# Two helices on a sheet: designing a minibinder for an ArsR family regulator

The surface this binder covers is a stretch of β-strands and neighbouring loops on an ArsR family transcriptional regulator from Pseudomonadota, where hydrophobic side chains alternate with polar and charged ones. The binder, a 78-residue miniprotein, lays two helices across it.

Target sequence: MDGVLQYLRSHGQGFDTEIAAAIGMPIEKVRRQLADLSADGDVLVCRSIQFKEGQPVEAMLCRVSGYIPPASPGRKPKR

Starting binder: SEEMARRLIRIIIELIEQLRRFKIKLGRLEELLEILQEEGDEEMFEIVATPAQDTRAMIAYLYRQIRQLIERLEELIQ

In silico complex, binder last:
Amino acid sequence: MDGVLQYLRSHGQGFDTEIAAAIGMPIEKVRRQLADLSADGDVLVCRSIQFKEGQPVEAMLCRVSGYIPPASPGRKPKR
Amino acid sequence: SEEMARRLIRIIIELIEQLRRFKIKLGRLEELLEILQEEGDEEMFEIVATPAQDTRAMIAYLYRQIRQLIERLEELIQ
């Protein structure tokens, strides 16, 4: 988990294919970790469609998300 | 080429749905920024401003992606 997030924090954003190559992790595992990180609010993920030899090739563009501090008395985000 | 057109349509629909979710998230972040500005909570304003900016960047990216896919779809069905 830390490898994927660490990569994104160092680079700001990246494609799932780039992350997999850089940290030596299978793409399916990277995608599962990105889904978990996205669900936790640690990263933003969207689909990216690239055309390679006329064919759509799917990747995931991932961007580290800033965080809102955990709830403390009197300073919780209202929405 | 009908299969490709169907695939692009499905992808466009999925991206529009993802764009909608990001726009909702951004709207909530912008409401919070307005409240924090009115209350003068500069520390929390800066903390929330970064994820709002990141969300705005993803929205812009998704718009460009959808536009490019629509253009490709038009080329296929003309």

Every structure and outcome here comes from computation, and none from measurement. Each round makes one or more swaps in the best binder so far, the incumbent, and compares the result with it. Swapped residues always belong to the binder.

## 1. Asp54→Glu

Asp54, in the binder's second helix, rests against the target's Arg63 and forms a salt bridge with it. What happens when the acid grows by one methylene?

The variant is predicted to bind better and becomes the incumbent. Glu54 gives up the salt bridge, lying instead against the target's Ser65 and hydrogen-bonding to the Gly66 backbone. Anchoring to this loop may be worth more than an exposed ion pair.

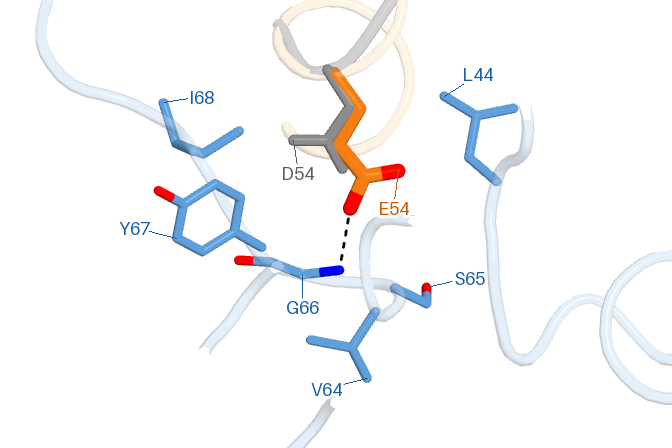
Asp54→Glu near the target's Leu44, Ser65 and Gly66, with the old side chain gray, the new one orange and target residues blue. These views use one predicted model apiece and draw its polar contacts as dashes; the text counts only contacts that most of the models share.

## 2. Leu8→Ile and Ala57→Val

Leu8, in the first helix, touches the target's Phe51, while Ala57, in the second, touches its Pro69. Can both positions take a β-branched side chain?

The pair is predicted to bind far worse and is dropped. No reliable pose emerges, so there are no new contacts to read. Branching next to the backbone may strain the helices or crowd the interface, but neither swap can be singled out.

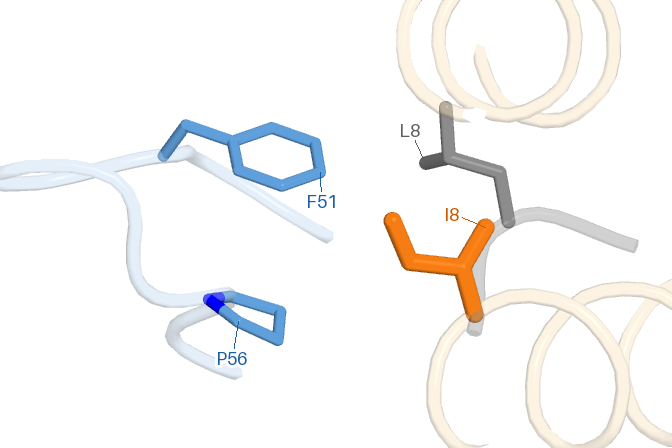
Leu8→Ile beside the target's Phe51 and Pro56.

## 3. Ile11→Tyr, Thr50→Val and Gln68→Met

Ile11, in the first helix, sits on the target's Ile49 and Pro56. In the second, Thr50 grazes the target's Gly66 and Ile68, and Gln68 has no lasting partner. What do an aromatic ring and two less polar side chains bring?

Together they are predicted to bind better, and all are kept. Tyr11 retains the old contacts and hydrogen-bonds to the target's Glu58, Val50 settles against Gly66, and Met68 reaches Phe51. Broader hydrophobic coverage is a plausible reason, though the credit cannot be divided.

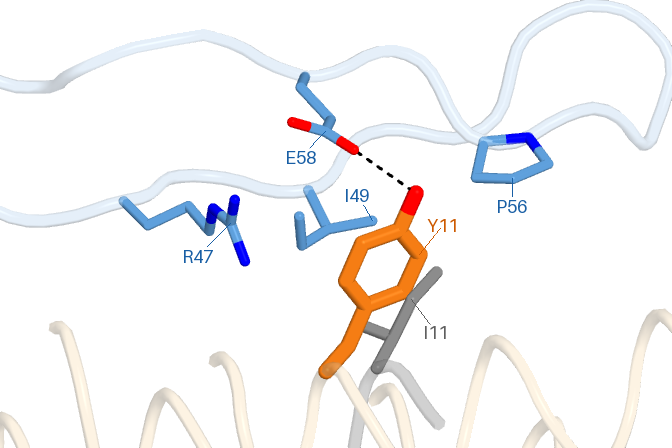
Ile11→Tyr among the target's Arg47, Ile49, Pro56 and Glu58.

## 4. Gln65→Asn

Gln65, in the second helix, hydrogen-bonds to the backbone of the target's Ile49. Will a shorter amide still reach?

It does, and this design, predicted to bind better, takes over. Asn65 keeps the bond and also nestles against the target's Ser48. With one fewer rotatable bond, it may pay less to hold its position. Elsewhere, the binder's Arg7 gains a hydrogen bond to the target's Gln55, while Tyr11 loses its bond to Glu58.

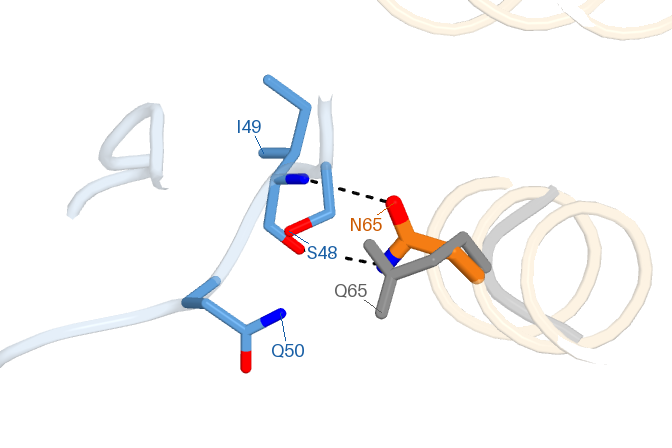
Gln65→Asn alongside the target's Ser48, Ile49 and Gln50.

## 5. Gln18→Asn

Gln18, in the first helix, lies over the target's Cys46 and Arg47 and hydrogen-bonds to the Arg47 backbone. How does the same shortening fare here?

This time the variant is predicted to bind worse, and the incumbent stays. Asn18 only brushes Arg47 and loses the backbone bond. The gap at this position apparently needs glutamine's length.

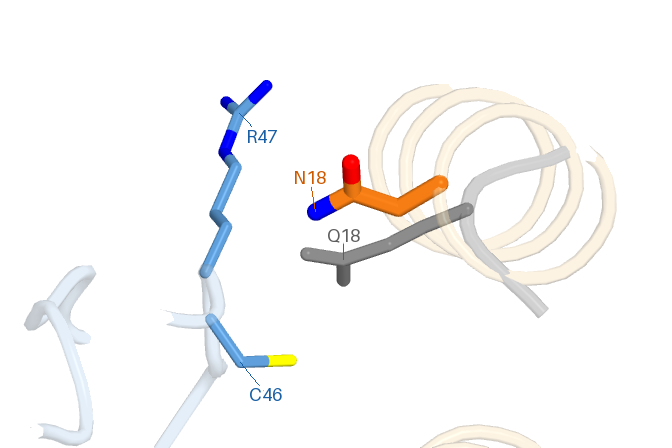
Gln18→Asn facing the target's Cys46 and Arg47.

## 6. Ile47→Asn

The binder's Ile47, in the second helix, makes no consistent contact with the target. Does it matter if it turns polar?

The design is predicted to bind about as well as before, and the swap is not retained. Asn47 finds no partner either, which probably explains the indifference.

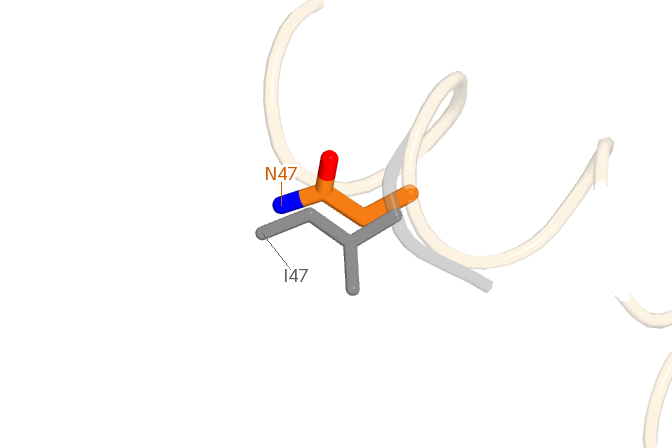
Ile47→Asn, with no target residue near enough to be drawn.

## 7. Glu14→Gln and Glu54→Asp

Glu14, in the first helix, forms a salt bridge with the target's Arg47. Glu54 lies on the target's Ser65 and Gly66, bonded to the latter's backbone. What follows from neutralising one acid and returning the other to its starting length?

The result is predicted to bind better and becomes the incumbent. Gln14 hydrogen-bonds to Arg47. Asp54 keeps the Gly66 bond, adds one to Ser65 and touches the target's Leu44, while the binder's Ala57 gains a backbone hydrogen bond with the target's Arg63.

Aspartate now engages the loop as it did not at the start, so the best length may depend on the surrounding residues. Either swap could account for the gain.

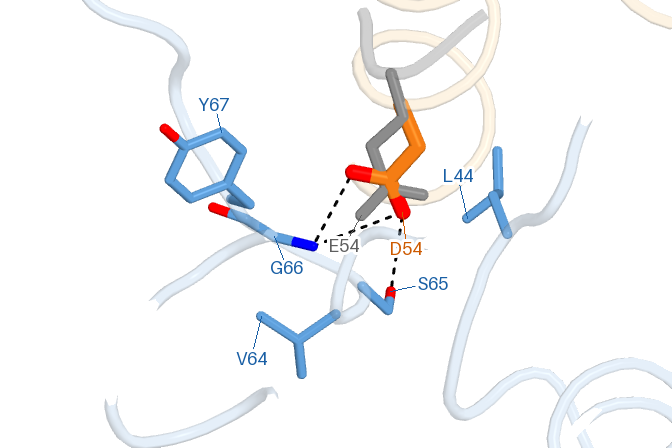
Glu54→Asp next to the target's Leu44, Ser65 and Gly66.

## 8. Asp54→Ile

Asp54 now touches the target's Leu44 and hydrogen-bonds to Ser65 and Gly66. Could a hydrophobic side chain serve in its place?

With isoleucine the design is predicted to bind far worse, so aspartate stays. Ile54 leans on the target's Arg63 and Ser65, but both loop bonds disappear, as does the one made by the binder's Ala57. Hydrocarbon seems a poor substitute where the loop offers hydrogen-bond donors.

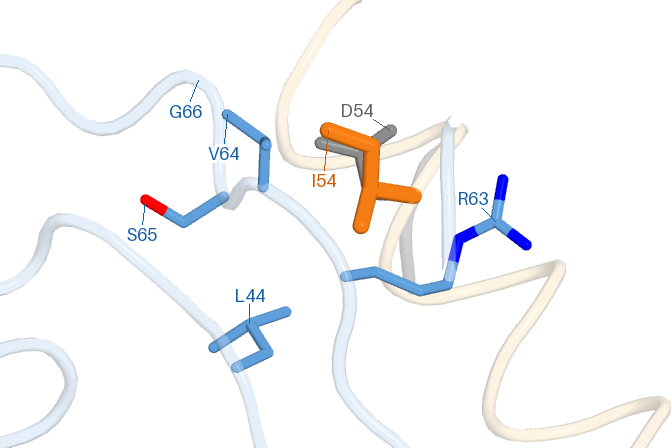
Asp54→Ile near the target's Leu44, Arg63, Ser65 and Gly66.

## 9. Leu8→Ile, Ala57→Pro and Arg72→Tyr

Leu8 touches the target's Phe51 and Pro56. Ala57 touches its Pro69 and bonds through the backbone to Arg63, and Arg72, late in the second helix, lies on Phe51. How does this combination fare?

It is predicted to bind worse and is set aside. Ile8 and Tyr72 preserve their predecessors' contacts, whereas Pro57 merely rests on Arg63. The binder's Tyr61 also loses its hold on the target's Cys46 and Gln50. A proline distorting the helix is a reasonable suspect, though it is not tested alone.

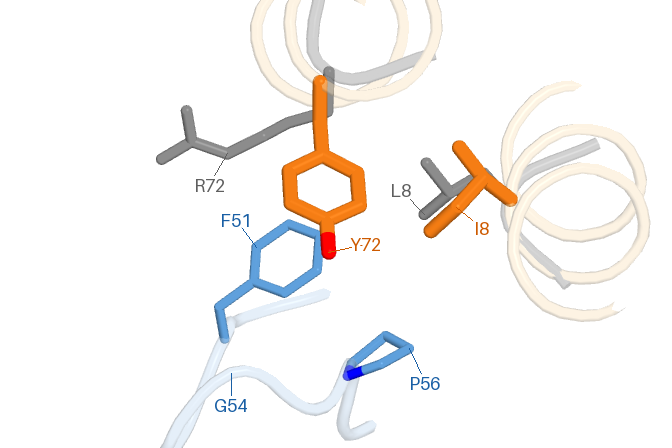
Leu8→Ile and Arg72→Tyr around the target's Phe51, Gly54 and Pro56.

## 10. Arg72→Ser

Arg72 lays a long, charged side chain against the target's Phe51. How much depends on that length and charge?

Apparently little: the variant is predicted to bind about the same, and the incumbent stands. Ser72 still touches Phe51. The binder's Leu8, Met68 and Leu69 may already cover that ring adequately.

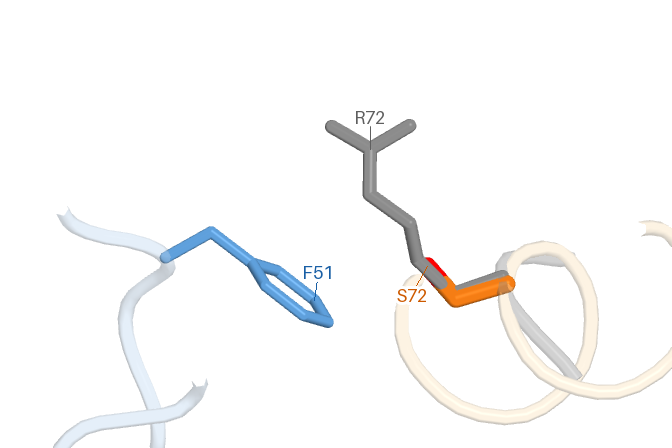
Arg72→Ser beside the target's Phe51.

## 11. Tyr61→Ile

The binder's Tyr61, in the second helix, spans the target's Cys46, Ser48 and Leu61 and hydrogen-bonds to Ser48 and Gln50. Is a smaller, purely hydrophobic residue enough?

No, the swap is predicted to bind far worse and is discarded. Ile61 reaches only the target's Leu61, and the binder's Ala57 loses its contacts too. Tyrosine probably suits this mixed patch because its ring covers surface while its hydroxyl satisfies polar neighbours.

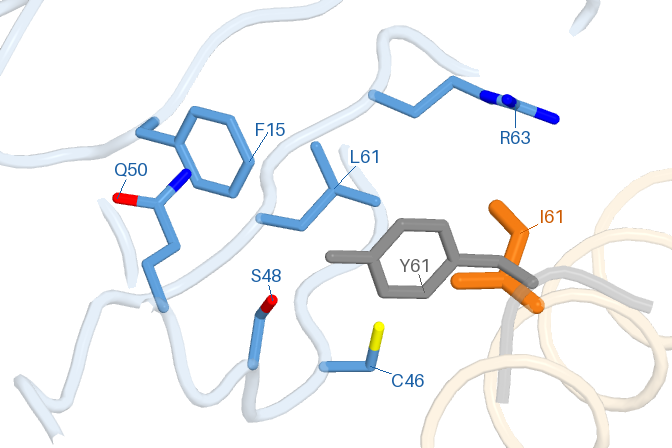
Tyr61→Ile over the target's Cys46, Ser48, Gln50 and Leu61.

## 12. Gln14→Asn and Arg72→Asp

Gln14 hydrogen-bonds to the target's Arg47, and Arg72 rests on its Phe51. What comes of shortening the first and reversing the charge of the second?

Predicted binding is essentially unchanged, and neither swap is adopted. Asn14 falls out of contact, while Asp72 still touches Phe51. Unless the effects cancel, neither the bond at position 14 nor the charge at 72 contributes much.

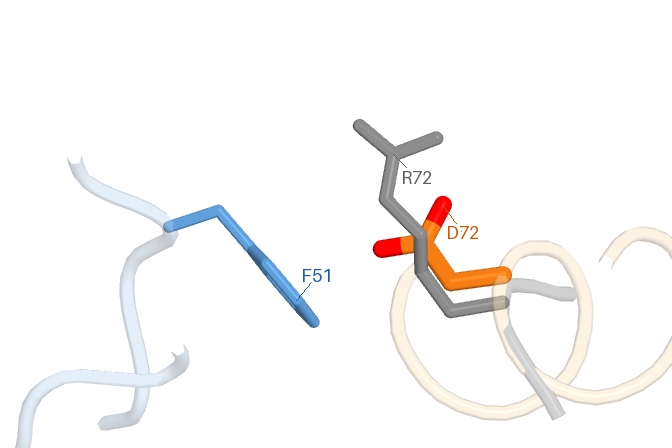
Arg72→Asp next to the target's Phe51.

## 13. Val50→Gln

Val50 only skims the target's Ser65 and Gly66. What does a longer, polar side chain do at this edge?

It is predicted to bind far worse, so valine remains. Gln50 finds no stable partner. The binder's Asp54 leaves the target's Leu44 and pairs with Arg63, and the first helix loses contacts with the target's Gln55 and Pro56. Valine's own light touch hardly explains so large a drop; it may help seat the binder as a whole.

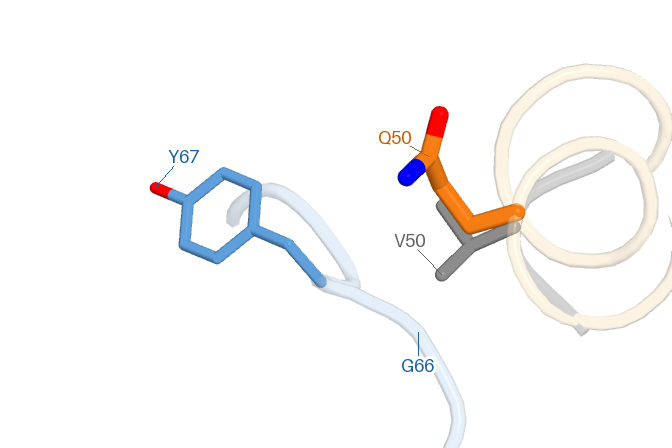
Val50→Gln near the target's Gly66 and Tyr67.

## 14. Leu69→Phe

Leu69, in the second helix, fits against the target's Ile49 and Phe51. How does an aromatic ring suit this hydrophobic spot?

The variant is predicted to bind far worse and is not kept. Phe69 touches the same residues, but the binder's Leu8 loses the target's Pro56 and its Leu15 loses Arg47. The bulkier ring may nudge the first helix out of place.

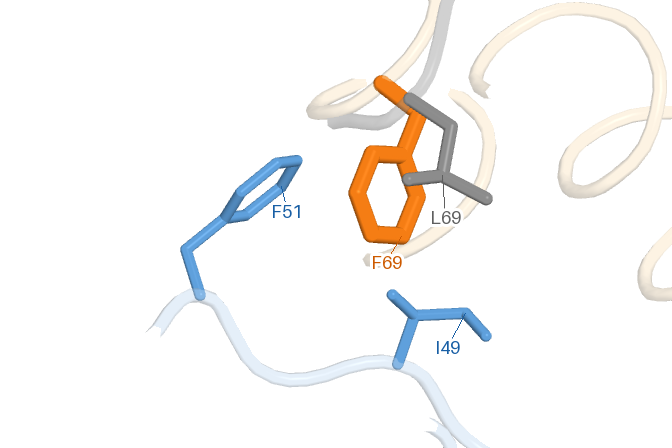
Leu69→Phe against the target's Ile49 and Phe51.

## 15. Tyr11→Trp, Asp54→Val and Thr55→Phe

Tyr11 covers the target's Ile49 and Pro56, Asp54 bonds to its Ser65 and Gly66, and neighbouring Thr55 grazes its Leu44. What happens when all three become more hydrophobic?

The design is predicted to bind worse, leaving the incumbent in place. Trp11 keeps the old contacts and bonds to the target's Glu58, Val54 touches Leu44 and Arg63, and Phe55 meets Leu44 and Ile68. However, the binder shifts, its Arg7 and Leu8 leave Pro56, and the loop bonds at position 54 vanish. That last loss echoes round 8, although any of the swaps may contribute.

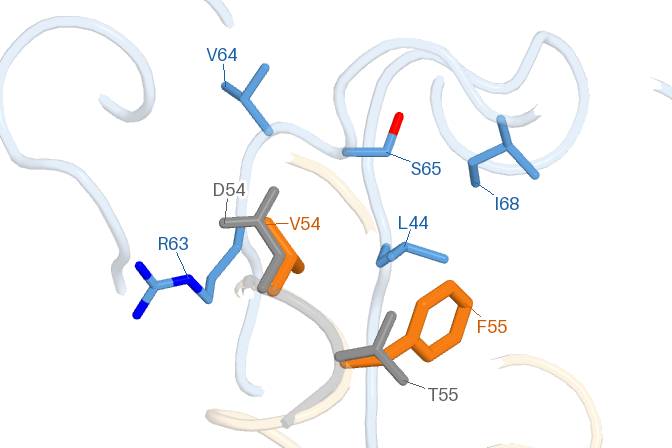
Asp54→Val and Thr55→Phe near the target's Leu44, Arg63, Ser65 and Ile68.

## 16. Val50→Ala and Arg64→Lys

Val50 sits lightly on the target's Ser65 and Gly66, while Arg64, in the second helix, lies close to the like-charged Arg63 of the target. What does trimming both achieve?

This pair is predicted to bind far worse and is abandoned. Neither new residue keeps in contact, and the binder's Asp54 again trades the target's Leu44 for a salt bridge with Arg63. The resemblance to round 13 hints that losing valine matters, but lysine cannot be cleared.

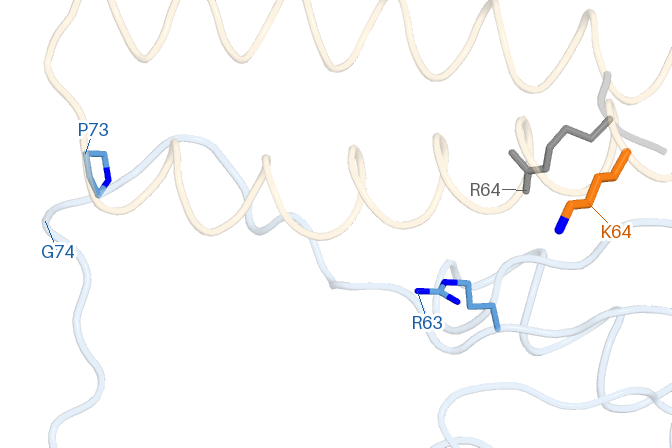
Arg64→Lys near the target's Arg63, Pro73 and Gly74.

## 17. Tyr11→Phe, Arg64→Pro and Leu69→Glu

Tyr11 lies on the target's Ile49 and Pro56, Arg64 near its Arg63, and Leu69 on Ile49 and Phe51. How does the interface respond to a lost hydroxyl, a proline and a new acid?

The variant is predicted to bind far worse, and the incumbent holds. With no trustworthy pose, only chemistry can suggest why: proline may kink the helix, and glutamate would put a charge against hydrophobic surface. The individual effects remain unknown.

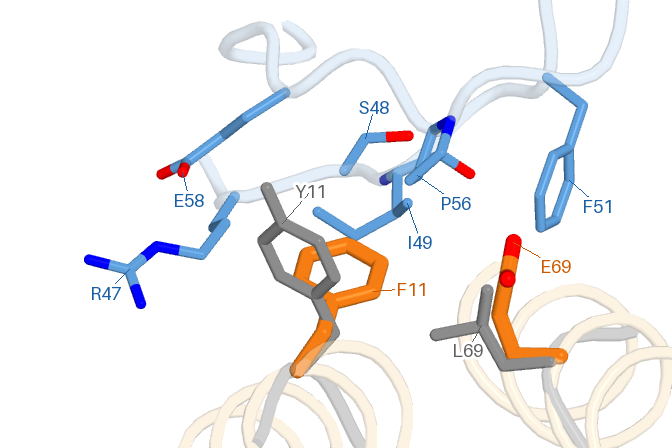
Tyr11→Phe and Leu69→Glu, overlaid on the earlier pose near the target's Ile49, Phe51, Pro56 and Glu58.

## 18. Leu15→Ser, Arg64→Lys and Arg72→Lys

Leu15, in the first helix, presses on the target's Arg47 and Ile49. Arg64 neighbours its Arg63, and Arg72 touches its Phe51. What do a small polar residue and two lysines make of these sites?

They are predicted to bind far worse, and none is carried forward. Ser15 and Lys64 make no lasting contact, while Lys72 stays on Phe51. Since position 72 tolerates other residues, the lost leucine is a likelier cause, although Lys64 also appears in the large drop of round 16.

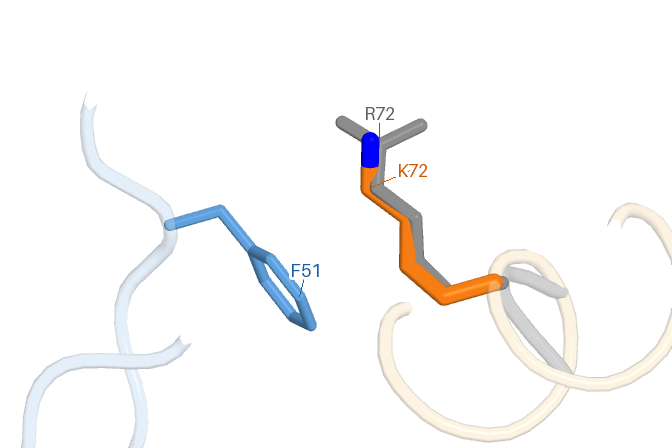
Arg72→Lys beside the target's Phe51.

## What this target wants

The best design is the incumbent from round 7, which has a confidently modelled interface and is predicted to bind far better than the start. It carries Ile11→Tyr, Glu14→Gln, Thr50→Val, Gln65→Asn and Gln68→Met, with position 54 back at aspartate.

Final binder: SEEMARRLIRYIIQLIEQLRRFKIKLGRLEELLEILQEEGDEEMFEIVAVPAQDTRAMIAYLYRNIRMLIERLEELIQ

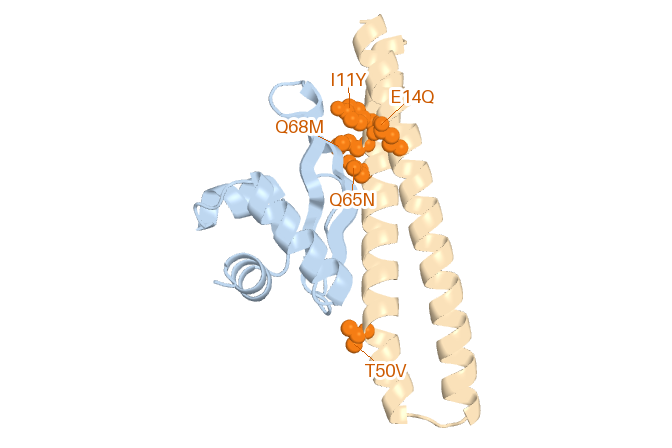
The final complex, with the target pale blue, the binder pale orange and side chains that differ from the start as orange spheres.

The predictions favor hydrophobic cover for the target's Ile49, Phe51 and Pro56, supplied by the binder's Leu8, Tyr11, Leu15, Met68 and Leu69. Fit counts too, since position 69 prefers leucine to phenylalanine.

Along the target's strands, they favor polar groups of the right reach: binder Gln18 for the Arg47 backbone, Asn65 for the Ile49 backbone, and Tyr61 for Ser48 and Gln50, with Met58 packed nearby on Leu44 and Cys46. At the target's Ser65–Gly66 loop, they favor an acid at binder position 54 that accepts hydrogen bonds, with valine at 50.

Binder positions 47 and 72, and perhaps 14, leave room for variation. The predictions argue against a hydrophobic residue at 54 and against shrinking 18 or 61. More tentatively, because these swaps come only in combinations, they also argue against prolines in the second helix and polar residues at 15 or 69.